Student: A leucine lies exposed on human neuroglobin, in a largely helical site bordered by charged residues. The target's sequence is MERPEPELIRQSWRAVSRSPLEHGTVLFARLFALEPDLLPLFQYNCRQFSSPEDCLSSPEFLDHIRKVMLVIDAAVTNVEDLSSLEEYLASLGRKHRAVGVKLSSFSTVGESLLYMLEKCLGPAFTPATRAAWSQLYGAVVQAMSRGWDGE

The starting minibinder's sequence is GVKEVIEKLLELVRGLPEIKSDDEFYDRLFVLMEELEEAIRALSKEDQKFIKKQFVKLLEIAQDIFESEELVRQAIEVLETLKKFIESRQ

A model of the two together, with the target as the first chain:
Amino acid sequence: MERPEPELIRQSWRAVSRSPLEHGTVLFARLFALEPDLLPLFQYNCRQFSSPEDCLSSPEFLDHIRKVMLVIDAAVTNVEDLSSLEEYLASLGRKHRAVGVKLSSFSTVGESLLYMLEKCLGPAFTPATRAAWSQLYGAVVQAMSRGWDGE
Amino acid sequence: GVKEVIEKLLELVRGLPEIKSDDEFYDRLFVLMEELEEAIRALSKEDQKFIKKQFVKLLEIAQDIFESEELVRQAIEVLETLKKFIESRQ
Repeated sequence: MERPEPELIRQSWRAVSRSPLEHGTVLFARLFALEPDLLPLFQYNCRQFSSPEDCLSSPEFLDHIRKVMLVIDAAVTNVEDLSSLEEYLASLGRKHRAVGVKLSSFSTVGESLLYMLEKCLGPAFTPATRAAWSQLYGAVVQAMSRGWDGE
Repeated sequence: GVKEVIEKLLELVRGLPEIKSDDEFYDRLFVLMEELEEAIRALSKEDQKFIKKQFVKLLEIAQDIFESEELVRQAIEVLETLKKFIESRQ
């Protein structure tokens, strides 16, 4: 049974969730460092960002970060049973596919999530906690992957 | 408790026309969702499951809530359903 350990997830998330925008910004800064080709996909009011720094300071992108952190928070809340989120996550998958995000990019997002958790928690980010997050994130991506069904 | 958090969520959603920026709404929503997670831990697993399903509906509505008055109405309906549910369990 490959279910994430709920208490490891809840305890580690508590530190991140006290400053969700700050930690979400660390996640996305890492994402753009690992996969720069994602930057052009973010446009607001017909504006393209000239750099990751420009993007990460824009109010519209900061609201996107807030929405992402809300989704992760919901996954943590539902860590013992993601079934209630599966349809919503599939819908999010479809929205991301529609704007040109590849399913494979969510592997990079997962690495960026783990990076942010490591930076936030330091020594408290144990191998067991990392494994728990990898399992939870894997389940989230599996649900989102339904947005690419029929490809 | 749970009822108090639901009342705060109703105040947040009903106050949307007076919120000057999207960031204020989402910041406050995040805090309240965290408070609710803590508050429901004392409830039965069956009650937690029902409440968690309603929260997923709220999360979905919240993504686009500034784009439609209908979504604001739907959010209020979900929260009123939660309020009645909690009141029936007391």

How do they meet?

Tutor: That leucine, target L70, touches L29 and F30 on the binder's second helix and L59 on its third. All structures and outcomes here are computed, and only experiments could confirm them.

Student: Binder D64, on helix 3, forms a salt bridge with target K95. What does D64Q do?

Tutor: It ranks far worse than the start. Glutamine only grazes K95, and binder Q63 loses its hydrogen bond to target Y88. Removing the charge opposite the lysine probably contributes.

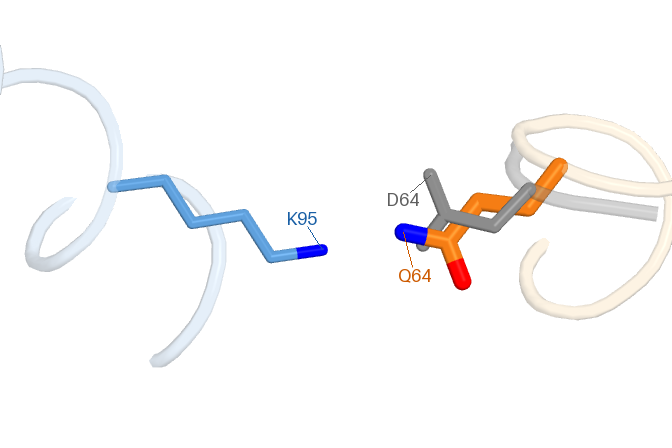
D64Q beside target K95, with the old side chain gray, the new one orange and target residues blue. In every panel, a dashed line is a polar contact in that particular model; the text follows the consensus of the predictions, so the two can differ.

Student: Binder D22, on helix 2, sits near the like charge of target D63. What about D22K?

Tutor: That mutant ranks worse. Lysine pairs with D63, but binder D27 loses its salt bridge to target R66, and binder Y26 and L29 leave target K67 and L70. Those losses may outweigh the new pair.

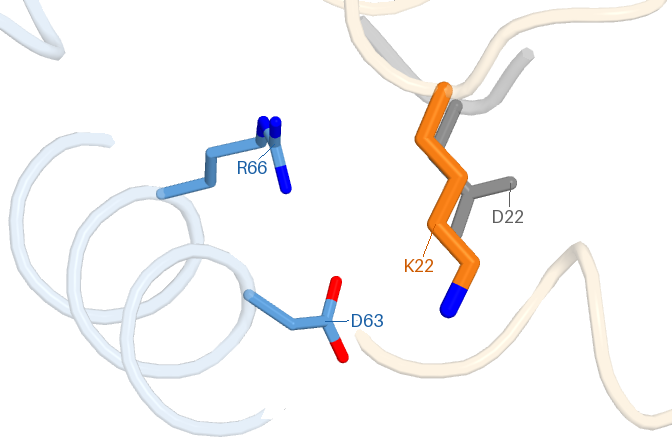
D22K near target D63 and R66, with the old binder laid onto the new pose.

Student: Binder L59 rests against target L70, V71 and Y88. How does L59W fare?

Tutor: Far worse. Tryptophan contacts target A74, T77 and L85 instead, which suggests it is too bulky for the hydrophobic spot leucine fills.

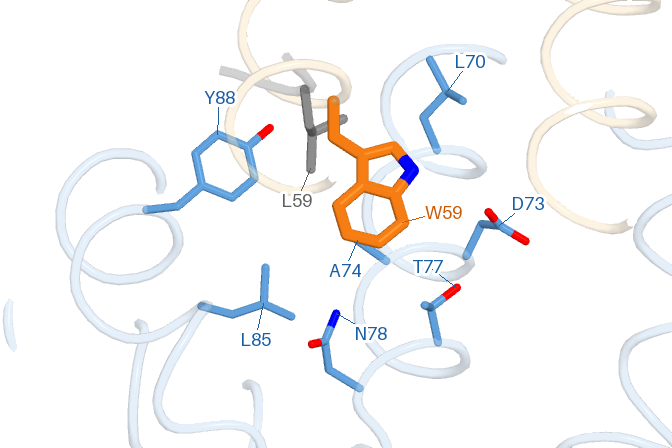
L59W among target L70, A74, T77, L85 and Y88.

Student: Binder E34, on helix 2, hydrogen-bonds to target S17 and lies against the acidic D73. And E34N?

Tutor: It ranks slightly better and becomes the running best. Asparagine hydrogen-bonds to D73, plausibly replacing a repulsion with a favorable contact.

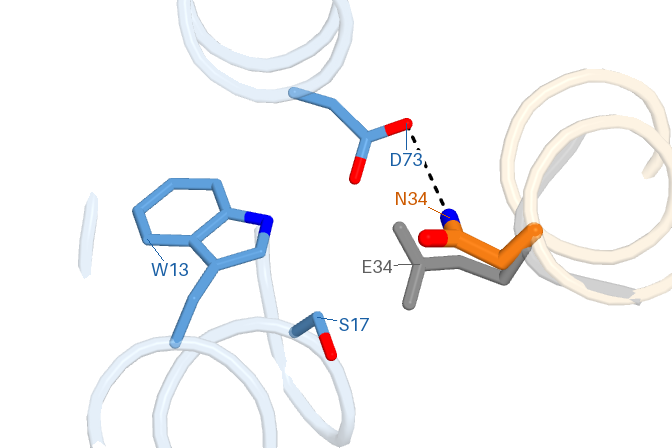
E34N with target W13, S17 and D73.

Student: On helix 2, binder Y26 touches target R66 and K67, while binder F30 covers target S17, P20, M69, L70 and D73. What if Y26D and F30E come with N34E, undoing that last change?

Tutor: The mutant ranks far worse, and its placement on the target is too uncertain to read contacts. Glutamate at 34 is only a slight handicap in the start, so I suspect the swap of rings for acids, though the two cannot be separated.

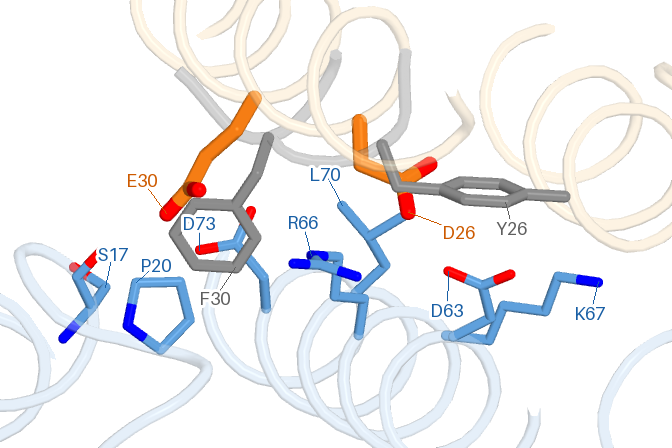
F30E and Y26D with target P20, R66, K67, L70 and D73.

Student: Binder A62, on helix 3, has no consistent target contact. Does A62V matter?

Tutor: It ranks about the same and is not kept. Valine finds no partner either. Binder D64 loses its bridge to target K95 here without apparent cost, so that bridge alone may not explain D64Q.

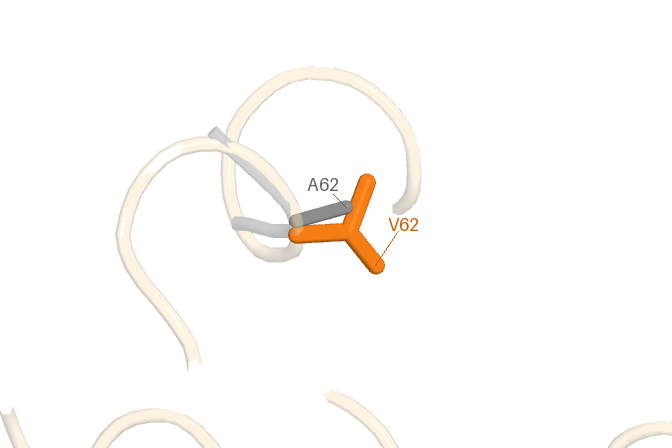
A62V, with no target residue close enough to draw.

Student: Binder R41, on helix 2, is near target R10 and R14, also positive. What happens with R41Y?

Tutor: The ranking hardly moves, so arginine stays. Tyrosine hydrogen-bonds to R10, but binder N34 loses its bond to target D73 and binder L29 leaves target L70. Gains and losses may cancel.

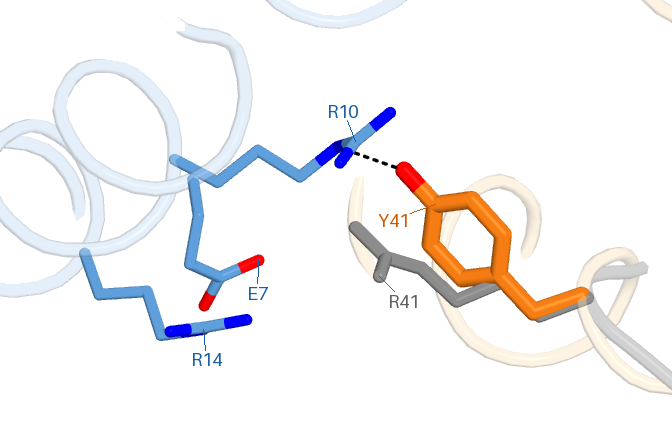
R41Y near target E7, R10 and R14.

Student: On helix 2, binder D23 and D27 touch target R66, D27 through a salt bridge, and binder L29 touches target L70. How about D23Y, D27Q and L29F together?

Tutor: They rank far worse, with no dependable binding arrangement predicted. Added bulk or lost negative charge beside R66 could be responsible, but no single change can be blamed.

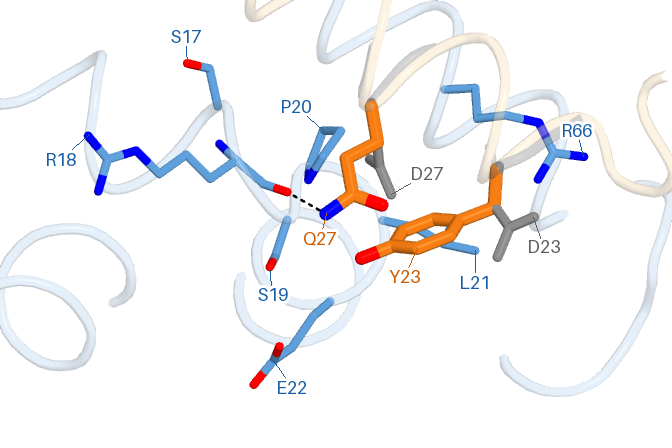
D23Y and D27Q with target S17 through E22 and R66, with the old binder laid onto the new pose.

Student: Binder V56, on helix 3, sits against target S84 and L85. What does V56A give?

Tutor: A slightly better rank, so it joins E34N in the running best. Alanine only brushes those residues, while binder M33 now reaches target L70, D73 and A74. A smaller side chain may let the helices settle differently, although the bond from binder N34 to D73 drops out.

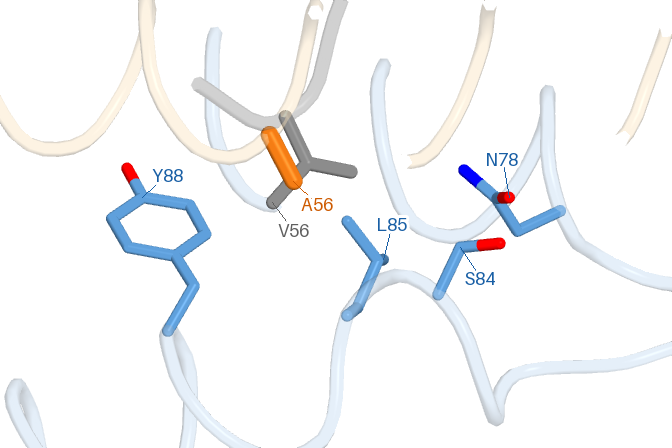
V56A beside target N78, S84, L85 and Y88.

Student: Binder D23 now forms a salt bridge with target R66, M33 on helix 2 has those new contacts, and binder E60 on helix 3 touches target Y88 and hydrogen-bonds to S91. What of D23L, M33Y and E60V?

Tutor: That combination ranks far worse. Leucine touches target L62, D63 and R66, tyrosine adds a hydrogen bond to target N78, and valine stays on Y88. However, that salt bridge and the S91 bond disappear, as do binder Q63's bonds to target K67 and Y88. The lost polar contacts may matter, but the changes are not isolated.

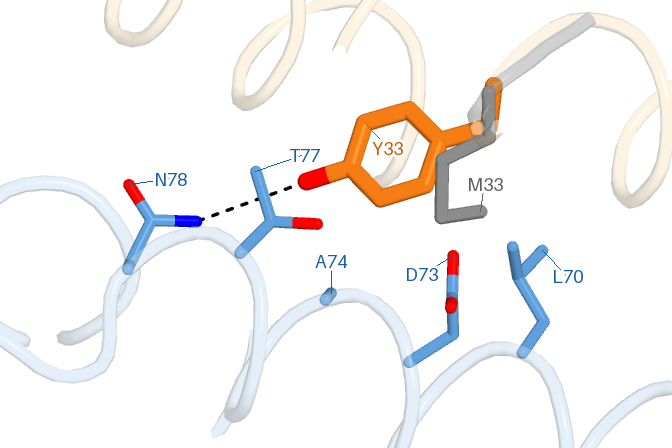
M33Y with target L70, D73, A74, T77 and N78.

Student: And if binder E60, with its contacts to target Y88 and S91, changes alone, as E60L?

Tutor: It ranks worse. Leucine lies against target E87 and Y88 but cannot hydrogen-bond to S91, and binder M33 loses its packing. This position seems to prefer a polar tip, which would also fit the mutant containing valine.

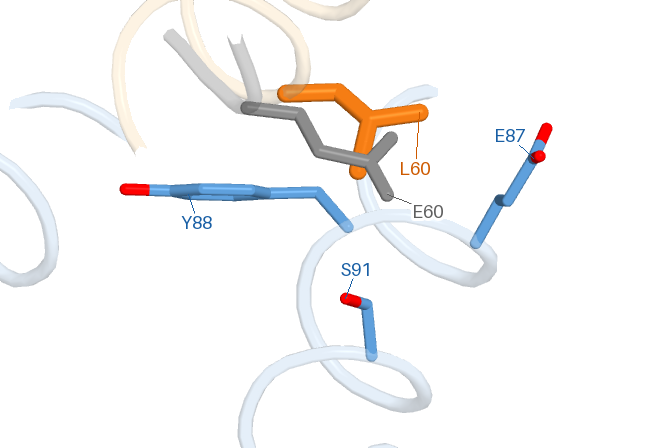
E60L beside target E87, Y88 and S91.

Student: Binder D23 pairs with target R66, binder E37 on helix 2 touches target T77, and binder F55 on helix 3 has no stable contact. How do D23G, E37G and F55E rank?

Tutor: Far better, and all three enter the running best. G23 makes a backbone hydrogen bond to target D63, while G37 and E55 only skim T77. Binder F30 gains target W13, binder N34 regains D73, and binder E38 pairs with target R14. Removing acids near target D63 and D73 might ease the approach, but the credit belongs to the group.

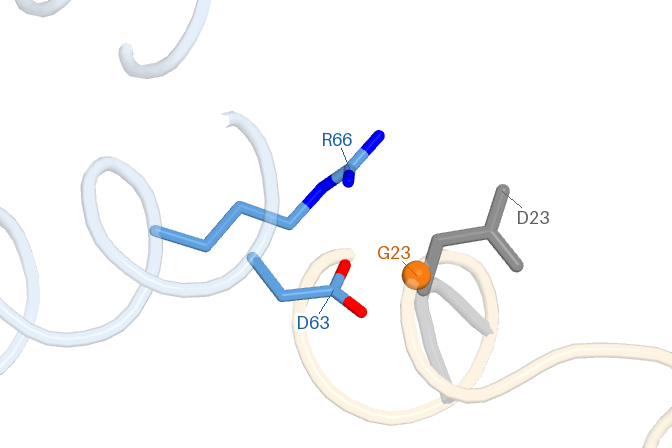
D23G beside target D63 and R66.

Student: Binder Q63, on helix 3, touches target K67 and Y88, with a backbone hydrogen bond to the first and another hydrogen bond to the second. What about Q63M?

Tutor: It ranks about level and is set aside. Methionine keeps the K67 contacts and loses Y88, suggesting that the bond to the tyrosine is dispensable.

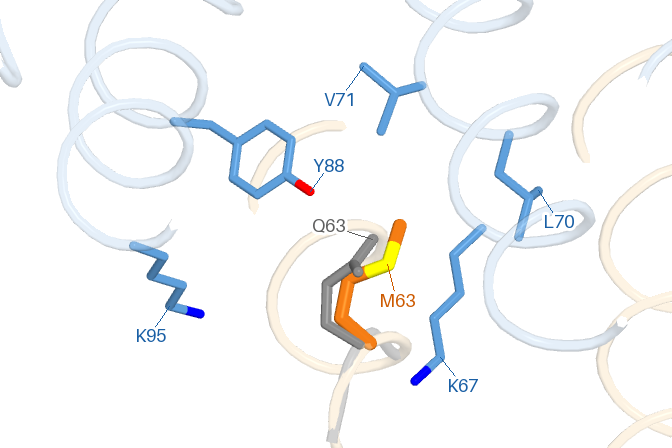
Q63M with target K67, L70, V71, Y88 and K95.

Student: Binder N34 hydrogen-bonds to target D73. How does N34S compare?

Tutor: There is little difference in rank, and asparagine stays. Serine also bonds to D73, so a small, neutral donor appears sufficient.

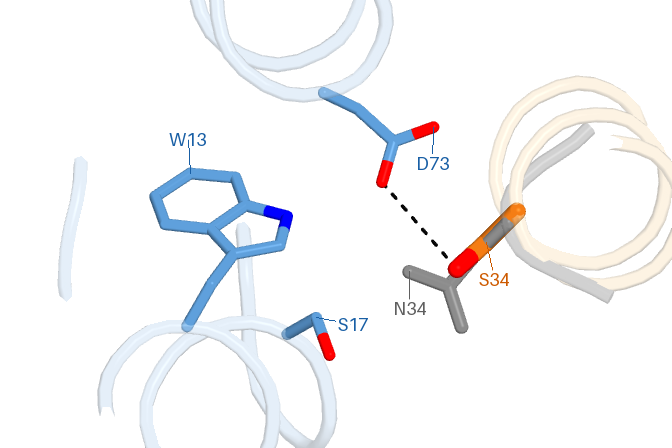
N34S with target W13, S17 and D73.

Student: Binder R41 now pairs with target E7 while still close to R10 and R14. What does reversing its charge with R41E do?

Tutor: The mutant ranks about the same and is not carried forward. Glutamate pairs with R10 instead, so this mixed patch probably accommodates either charge.

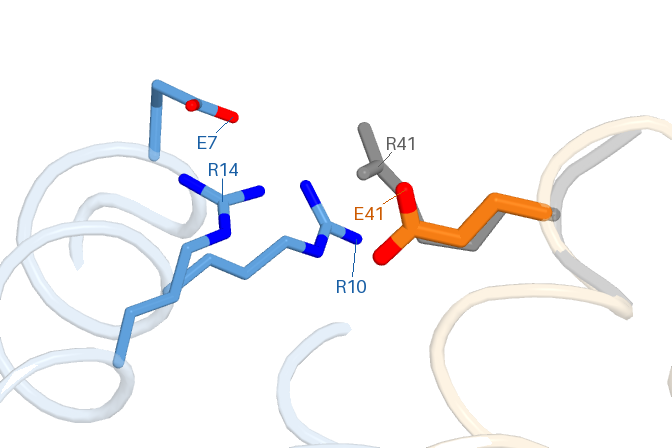
R41E near target E7, R10 and R14.

Student: Which design is best overall?

Tutor: The one carrying D23G, E34N, E37G, F55E and V56A. It ranks far better than the start, and its interface is predicted with confidence. Its sequence is GVKEVIEKLLELVRGLPEIKSDGEFYDRLFVLMNELGEAIRALSKEDQKFIKKQEAKLLEIAQDIFESEELVRQAIEVLETLKKFIESRQ

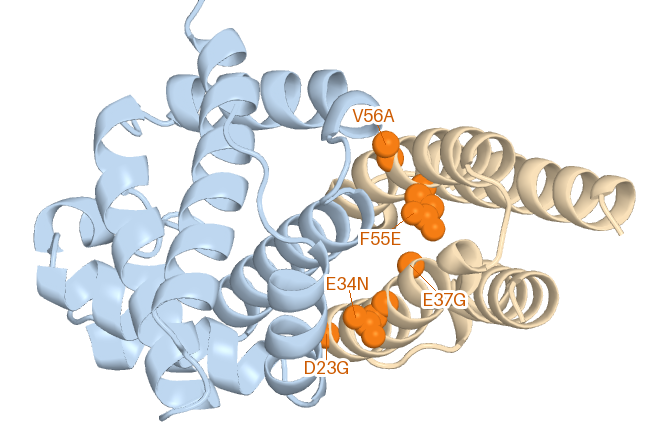
The final complex, with the target pale blue, the binder pale orange and side chains that differ from the start as orange spheres.

Student: What does this target want from a binder?

Tutor: The predictions favor a hydrophobic center over target L70, supplied by binder L29, F30, M33 and a leucine at 59, with binder Y26 lying against target R66 and K67. Around it, they favor acids at binder 27 and 64, facing target R66 and K95, glutamate at 60 beside target Y88, and a neutral hydrogen-bond donor at 34 for target D73. Alanine is slightly preferred to valine at 56, and the best design has glycines at 23 and 37. Support for binder positions 23, 26, 27, 29, 30, 33 and 37 comes only from contacts and grouped changes, while 41, 62 and 63 tolerate the substitutions tried.

They disfavor tryptophan at binder 59, leucine at 60, glutamine at 64 and acids replacing both rings at 26 and 30. They also disfavor lysine at 22, where an attractive new charge pair comes with the loss of neighboring contacts.